Nanobody replacements at a helical face of lactose-specific EIIA

The binder covers a helical surface of the PTS system lactose-specific EIIA component from Bacillota. An exposed phenylalanine and a stretch of small side chains run along it, with charged residues and two histidines nearby.

The target sequence is: MTKDEITMLGFEIVAYAGEARSKLIEALEAAKKGDYDKAETLCQSANQSILEAHKAQTSLLQEEATGSDIAFSVTLMHGQDHLMTTLLLQDMMKHLIELYKRG

The binder, a nanobody, starts as: QVQLQESGGGLVQPGGSLTLSCAASGYIHRILIEGWFRQAPGKENEGVAAIDAGDGDTTYADSVKGRFTISRDNAKDTVYLRMNSLKPEDTAIYYCASEILDEETGITRLYWGQGTQVTVSS

Structure prediction before any mutation:
């Protein structure tokens, strides 16, 4: 893949992981106010955004597995950082919402 | 608090040109990356063009390279997509997206516009 192709994948990962992160943060704000149904809906919507980010990441992994050269891109690194931190936040959501429920 | 509004879509004949704009409003600390996506009927959303707000570096999907140009007016917080030599396969809803850092909280958020329709037909 060329640097331009990798950078566009990076932009796509940034967009979808960022969308998911925005929804997860909004879910925490809803849970803080006691609106747990809204929080759950936002978490489910964030799952779809994460799926889209994974599709872009999978394309990169498939390209690397064929032995192709993968150019370095700061935008791709930025996208991967967002995806990984968003996945961590996603993993923590159930625990964080439970903490709000206990009050 | 930040809102993105696209404009400039419409119906155009093959070979024609359109310029889309996306104006950001609200309390904006620092825009990091902006760009355009498009979704054609029955297709997945795809990245079209991106611009780094810091250094102005641009990136394009192969399908639009040489025909589309992304640019930014920093004073107006507006990003543009100039589309030349339009083809029927460019028909889609075009969405702008902006990654914005709130420097006070350190939180980055991604904002989407609501979309503008571009239709290329003879």
């Amino acid at each position: 893949m060329t640097k331009d192709e990798i950078t566009m994948l990076g932009f796509e990962i940034v967009a979808y992981a960022g969308e998911a992160r925005s929804k997860l943060i909004e879910a925490l704000e809803a849970a803080k106010k006691g609106d747990y149904d809204k929080a759950e809906t936002l978490c489910q919507s964030a799952n779809q955004s994460i799926l889209e980010a994974h599709k872009a990441q999978t394309s990169l992994l498939q390209e690397e597995a064929t032995g192709s050269d993968i150019a370095f891109s700061v935008t791709l690194m930025h996208g991967q950082d967002h995806l990984m931190t968003t996945l961590l936040l996603q993993d923590m959501m159930k625990h964080l919402i439970e903490l709000y429920k206990r009050g | 608090q930040v809102q993105l509004q696209e404009s400039g879509g419409g119906l155009v004949q093959p070979g024609g040109s359109l310029t889309l704009s996306c104006a950001a409003s609200g309390y904006i600390h620092r825009i990091l990356i902006e760009g355009w996506f498009r979704q054609a009927p029955g297709k997945e959303n795809e990245g079209v063009a991106a611009i780094d707000a810091g250094d102005g570096d641009t990136t394009y999907a192969d399908s639009v390279k040489g025909r589309f140009t992304i640019s930014r007016d920093n004073a107006k917080d507006t990003v543009y997509l100039r589309m030349n030599s339009l083809k029927p396969e460019d028909t889609a809803i075009y969405y702008c997206a902006s990654e914005i850092l709130d420097e006070e909280t350190g939180i980055t958020r991604l904002y989407w516009g609501q979309g503008t329709q571009v239709t290329v037909s003879s």

Every structure and binding effect described here is predicted by computation, not measured. Numbering is sequential along each chain and follows no antibody scheme.

At the start, binder residues I33, F37 and A50 gather around the target's F11. In the binder's CDR3 loop, E99 and T108 reach the target's H78 and H82 region, while L110 lies across the target's A15, G18 and E19. Each candidate is built on the best design so far, called the working design, and compared with it. Only replacements that improve it are carried forward.

If I33V/E34G/E99G goes into the binder, is the complex more or less stable? Far less stable, the prediction says. I33 originally rests on the target's F11, E34 grazes that ring, and E99 hydrogen-bonds to the target's H78 and H82. The candidate has no reliable bound structure. Glycine cannot supply those side-chain bonds, a plausible cause, although three residues change together.

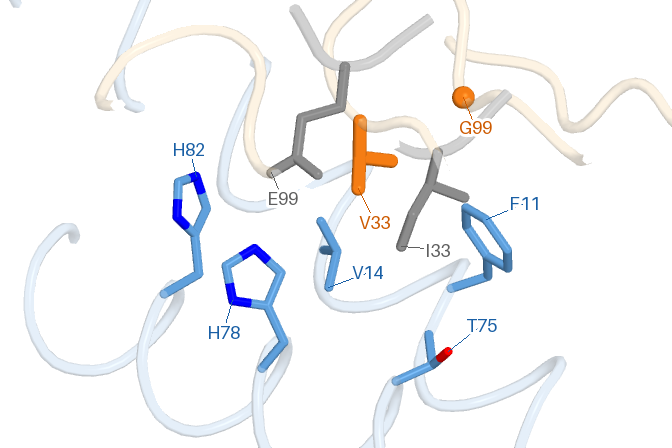
I33V and E99G near target F11, V14, T75, H78 and H82, with old side chains gray, new ones orange and target residues blue. These views use one predicted model apiece and draw its polar contacts as dashes; a bond that most other predictions lack is treated as absent in the text.

Does E99L/T108D improve binding? No, predicted binding declines sharply, and the binder cannot be placed with confidence. Leucine lacks the oxygens with which E99 bonds to the target's histidines. Aspartate at 108, replacing a threonine bonded to the target's R21, apparently does not compensate.

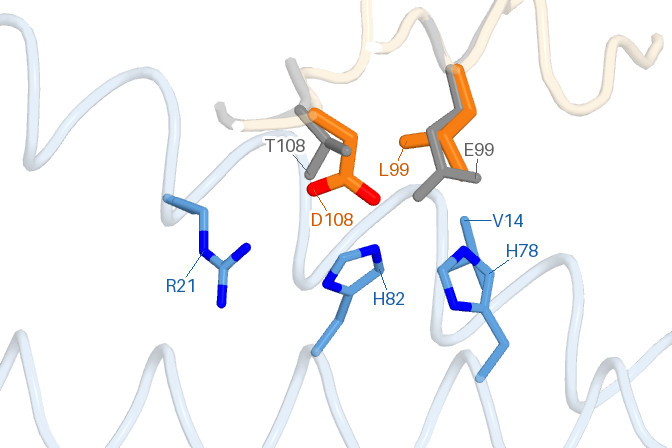
E99L and T108D, laid onto the earlier design's pose, with target V14, R21, H78 and H82.

Would T108I alone make the binder hold on more firmly? No, less firmly, as modelled. Threonine lies against the target's H82 and hydrogen-bonds to its R21, whereas isoleucine has no hydroxyl. This polar corner may disfavor a hydrocarbon side chain, though there is no dependable pose to confirm it.

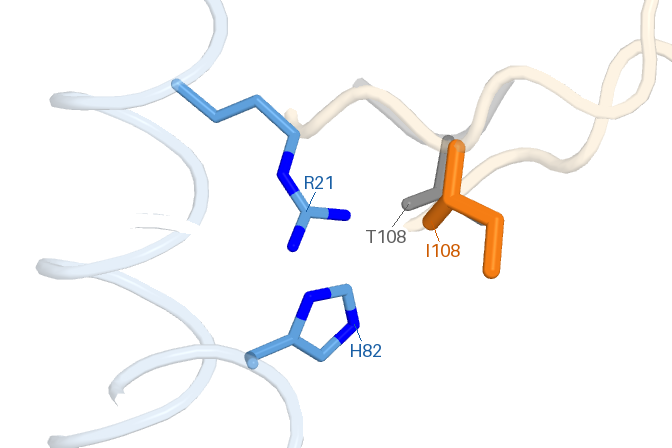
T108I beside target R21 and H82.

With L110A, is the complex more or less stable? More stable by prediction, and this becomes the working design. Alanine gives up leucine's contact with the target's E19 but keeps A15, G18 and the backbone bond to S22. It also gains a backbone-to-backbone hydrogen bond with G18, while the binder's W112 trades its bond to target E19 for one to the A15 backbone. A smaller side chain probably lets the loop settle closer to the helix.

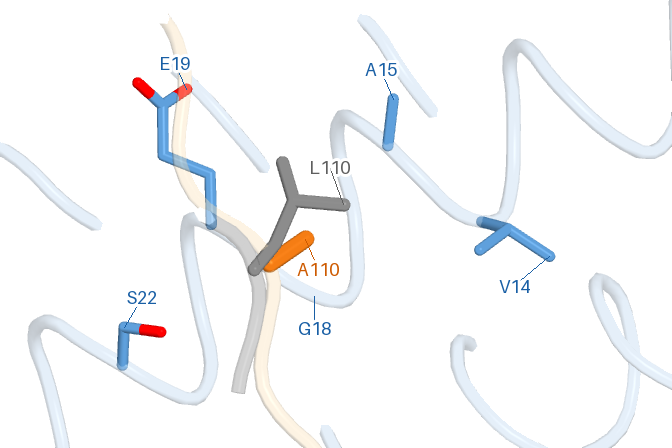
L110A with target V14, A15, G18, E19 and S22.

Does T59P/A97L/T108S bind better than the working design? No, computed binding declines. Proline keeps threonine's contacts with the target's D4, T7 and M8, and leucine presses on its F11 and A15, which alanine only brushes. However, S108 stops packing against target H82, and the binder's A110 loses target A15. The added bulk at 97 may unseat the loop, but its effect is not isolated.

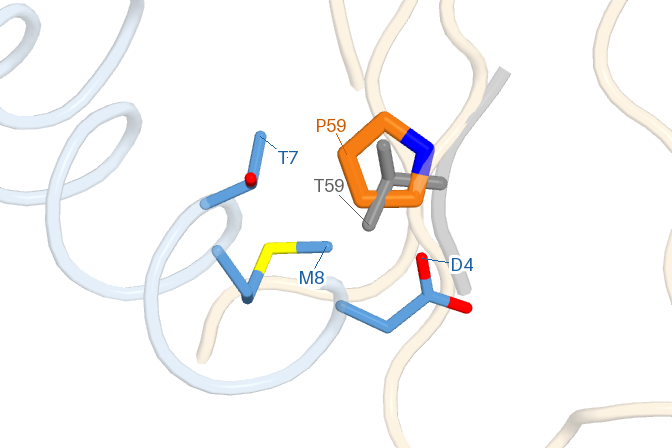
T59P with target D4, T7 and M8.

Would A50R/E99L/T108A give a firmer hold? No, the predicted hold is much weaker, with no trustworthy pose. A long, charged arginine replaces the alanine against the target's F11, and positions 99 and 108 lose the polar groups that bond to its histidines. Either crowding or lost bonds could be responsible.

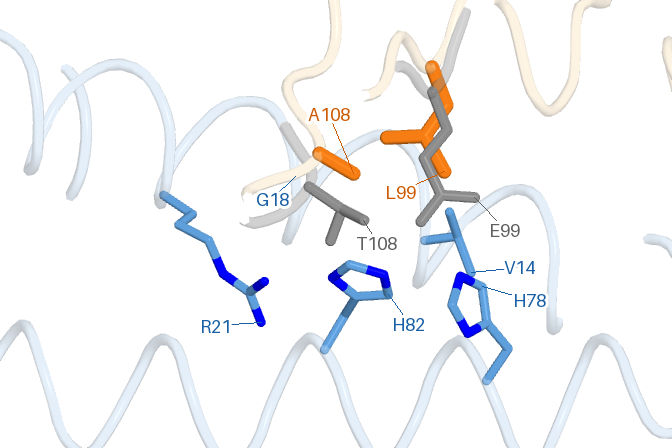
E99L and T108A with target V14, G18, R21, H78 and H82.

Does I33H/Y111F leave the complex more or less stable? About equally stable in the model. Histidine lies against the target's F11 as isoleucine does, and binder F111 meets the target's S22 more fully than tyrosine. Small contact losses elsewhere may offset that gain.

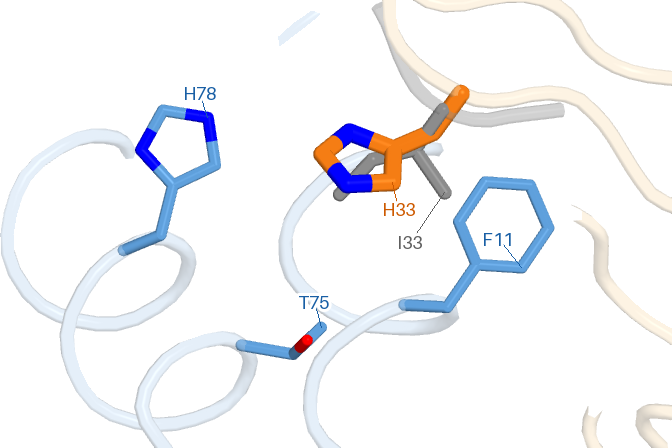
I33H near target F11, T75 and H78.

Is binding improved by G106D/T108E/A110N? No, it is predicted to decline. Position 106 makes no lasting contact either way. E108 keeps the target's H82 but loses R21, and N110 still touches target G18 but loses A15 and both backbone bonds. Asparagine seems too large for the close fit that alanine allows.

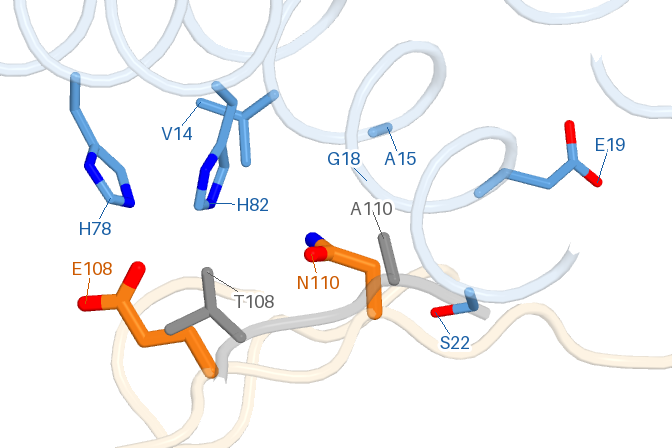
A110N and T108E with target A15, G18, S22, H78 and H82.

Would the binder grip more firmly with A50V/E99I? No, far less firmly, by computation, and no convincing pose emerges. Valine adds bulk beside the target's F11, and isoleucine cannot reproduce glutamate's bonds to its H78 and H82. Each loss of E99 so far has gone badly, which suggests that it matters, although it never changes alone.

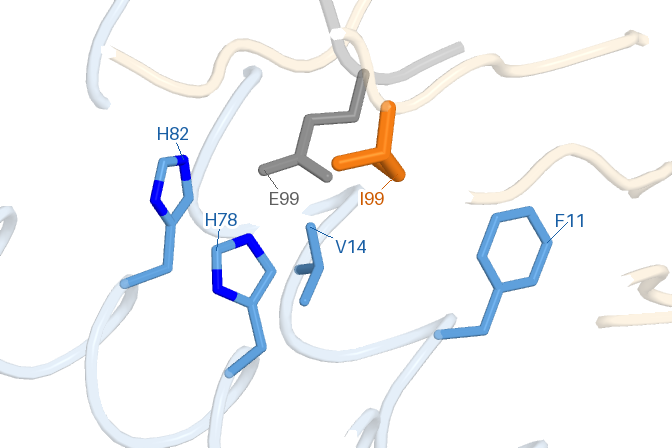
E99I with target F11, V14, H78 and H82.

If I33S/A110N goes in, does stability rise or fall? Predicted stability falls steeply, leaving the placement uncertain. Serine offers the target's F11 less nonpolar surface than isoleucine, and asparagine again enlarges the residue facing target G18. The two costs may add up.

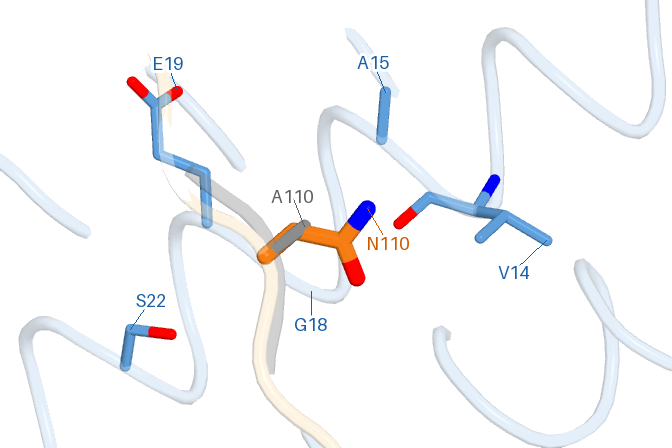
A110N with target V14, A15, G18, E19 and S22.

Does the E34D/T59I/T108S candidate bind better? No, predicted binding is on a par. Residue 34 still only skims the target's F11, and I59 keeps target T7 and M8 while losing D4. S108 retains a bond to target H82 and the backbone bond to R21, so this modest loss of contact seems tolerable.

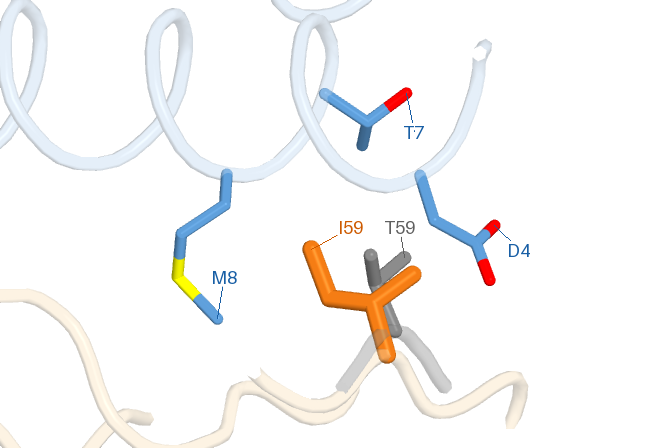
T59I beside target D4, T7 and M8.

Would I33V/A110R tighten the hold? No, the modelled hold is far looser, and the new contacts cannot be read reliably. Valine trims a side chain that touches the target's F11. Arginine is the likelier problem, since it must fit where alanine nestles against the target's A15 and G18.

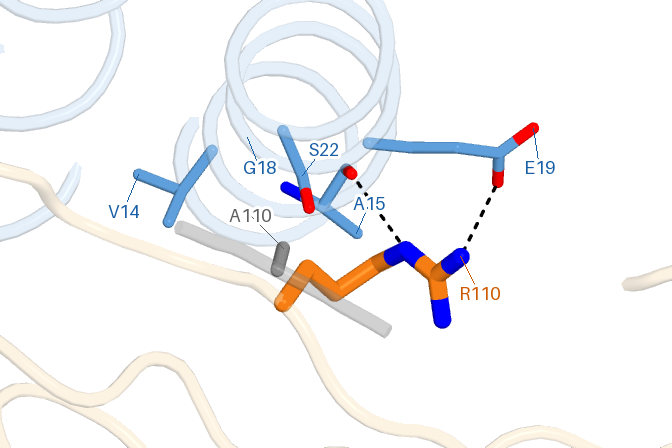
A110R with target V14, A15, G18, E19 and S22.

Is the complex more or less stable with I33A/R109H? It is expected to be about equally stable. Even alanine at 33 reaches the target's F11, so shortening this residue is unlikely to explain the earlier losses by itself. H109 gives up arginine's packing on target I25 and salt bridge to E29, but gains a hydrogen bond to S22. That salt bridge appears dispensable.

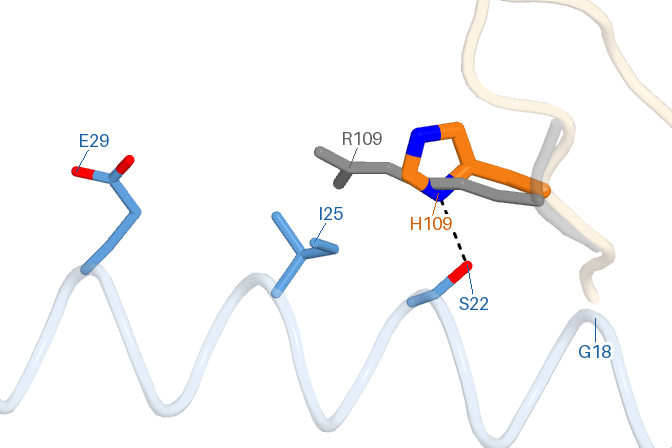
R109H with target G18, S22, I25 and E29.

Does G35A improve binding? No, computed binding declines. Glycine's faint contact with the target's F11 disappears, and the binder's K65, I107 and T108 lose packing on target D4, I25 and H82, respectively. One added methyl group may shift how the whole nanobody sits.

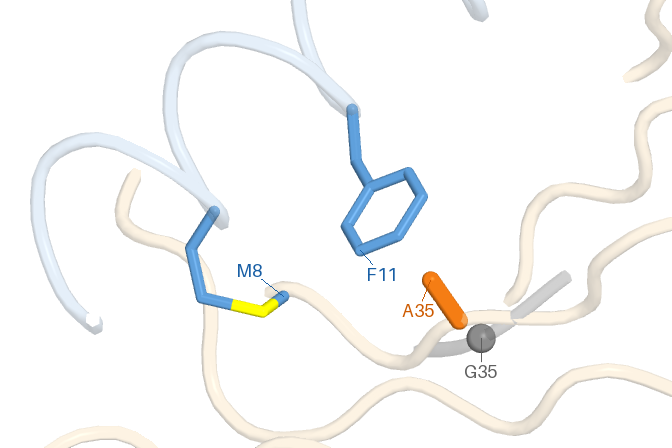
G35A near target M8 and F11.

Would T108Q/A110Q hold the target more firmly? No, less firmly by prediction. Q108 keeps the target's H82 but loses the bonds to R21. Q110 reaches target E19, as leucine once did, and loses the backbone bond with G18. The longer side chain probably lifts the loop off the helix again.

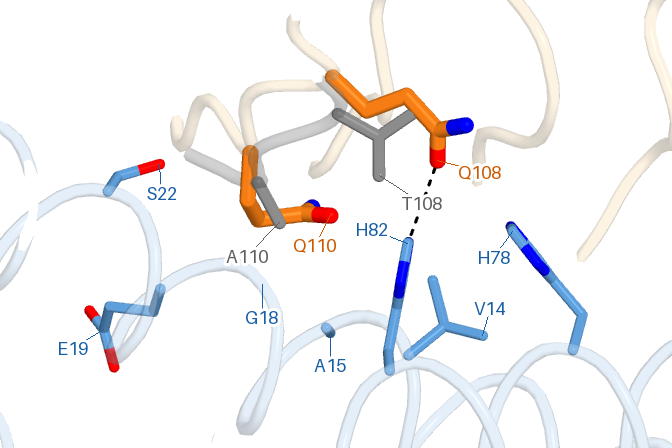
A110Q and T108Q with target A15, G18, E19, S22, H78 and H82.

With D52N/R109V, is the complex more or less stable? More stable, as computed, and both replacements join L110A in the working design. Valine lies against the target's R21 and S22, giving up I25 and E29, while position 52 has no consistent contact before or after. The binder's T108 also loses its side-chain hydrogen bonds, so the contacts do not readily explain the gain, and neither replacement can take sole credit.

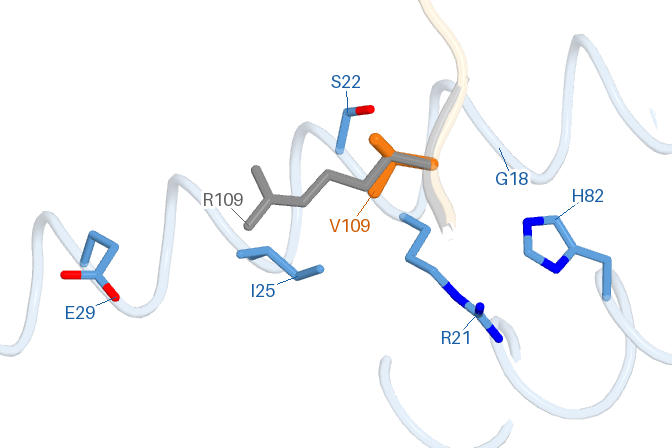
R109V with target G18, R21, S22, I25, E29 and H82.

Does V109F improve on the working design? No, predicted binding declines. Phenylalanine keeps the target's R21 and S22 and adds I25. Fitting the ring may carry a cost that these contacts do not reveal.

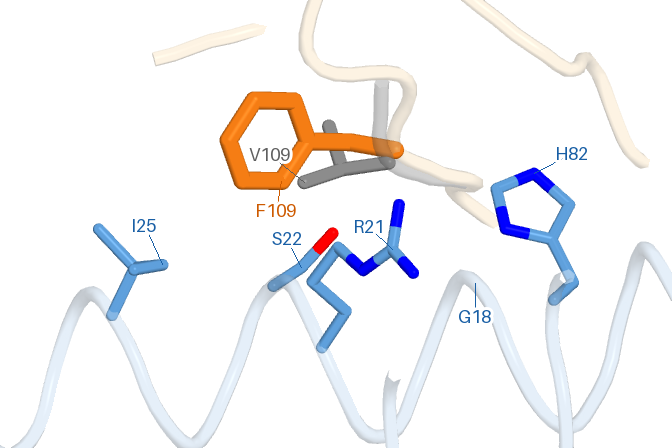
V109F with target G18, R21, S22, I25 and H82.

Would H29F/E34S/T108E give a firmer grip? Yes, a firmer one in the model, and all three enter the working design. Position 29 has no persistent contact either way, and S34 grazes the target's F11 as glutamate does. E108 keeps the backbone bond to target R21 and the packing on H82, and now bonds to H82 through its side chain. An acid may suit this corner of arginine and histidine, but the other replacements could contribute too.

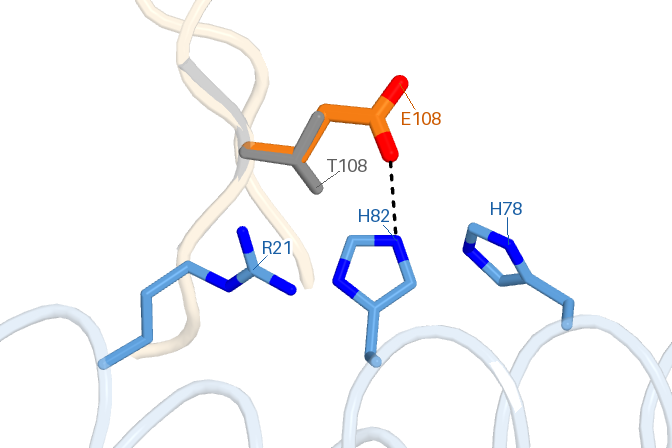
T108E with target R21, H78 and H82.

The best design overall carries H29F/E34S/D52N/T108E/R109V/A110 in place of L110, and is predicted to bind far better than the start, with a confidently modelled interface.

Its sequence is: QVQLQESGGGLVQPGGSLTLSCAASGYIFRILISGWFRQAPGKENEGVAAINAGDGDTTYADSVKGRFTISRDNAKDTVYLRMNSLKPEDTAIYYCASEILDEETGIEVAYWGQGTQVTVSS

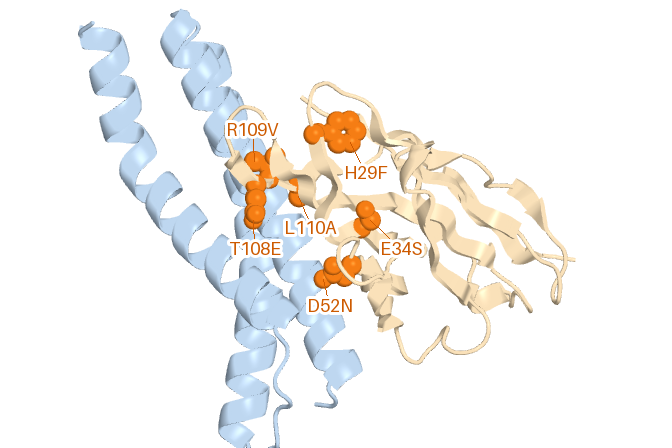
The whole final complex, with the target pale blue, the binder pale orange and side chains that differ from the start as orange spheres.

What does this target want from a binder? The predictions favor a CDR3 loop lying close to the helix, with alanine at 110 allowing backbone bonds to target G18 and S22. They favor keeping glutamate at 99 by the target's histidines, a hydrogen-bonding side chain such as glutamate or threonine at 108, and compact valine over phenylalanine at 109. Around target F11, they favor leaving binder G35 and probably A50 small, while position 33 tolerates histidine or alanine. They disfavor bulk at 110 and purely nonpolar side chains at 99 or 108.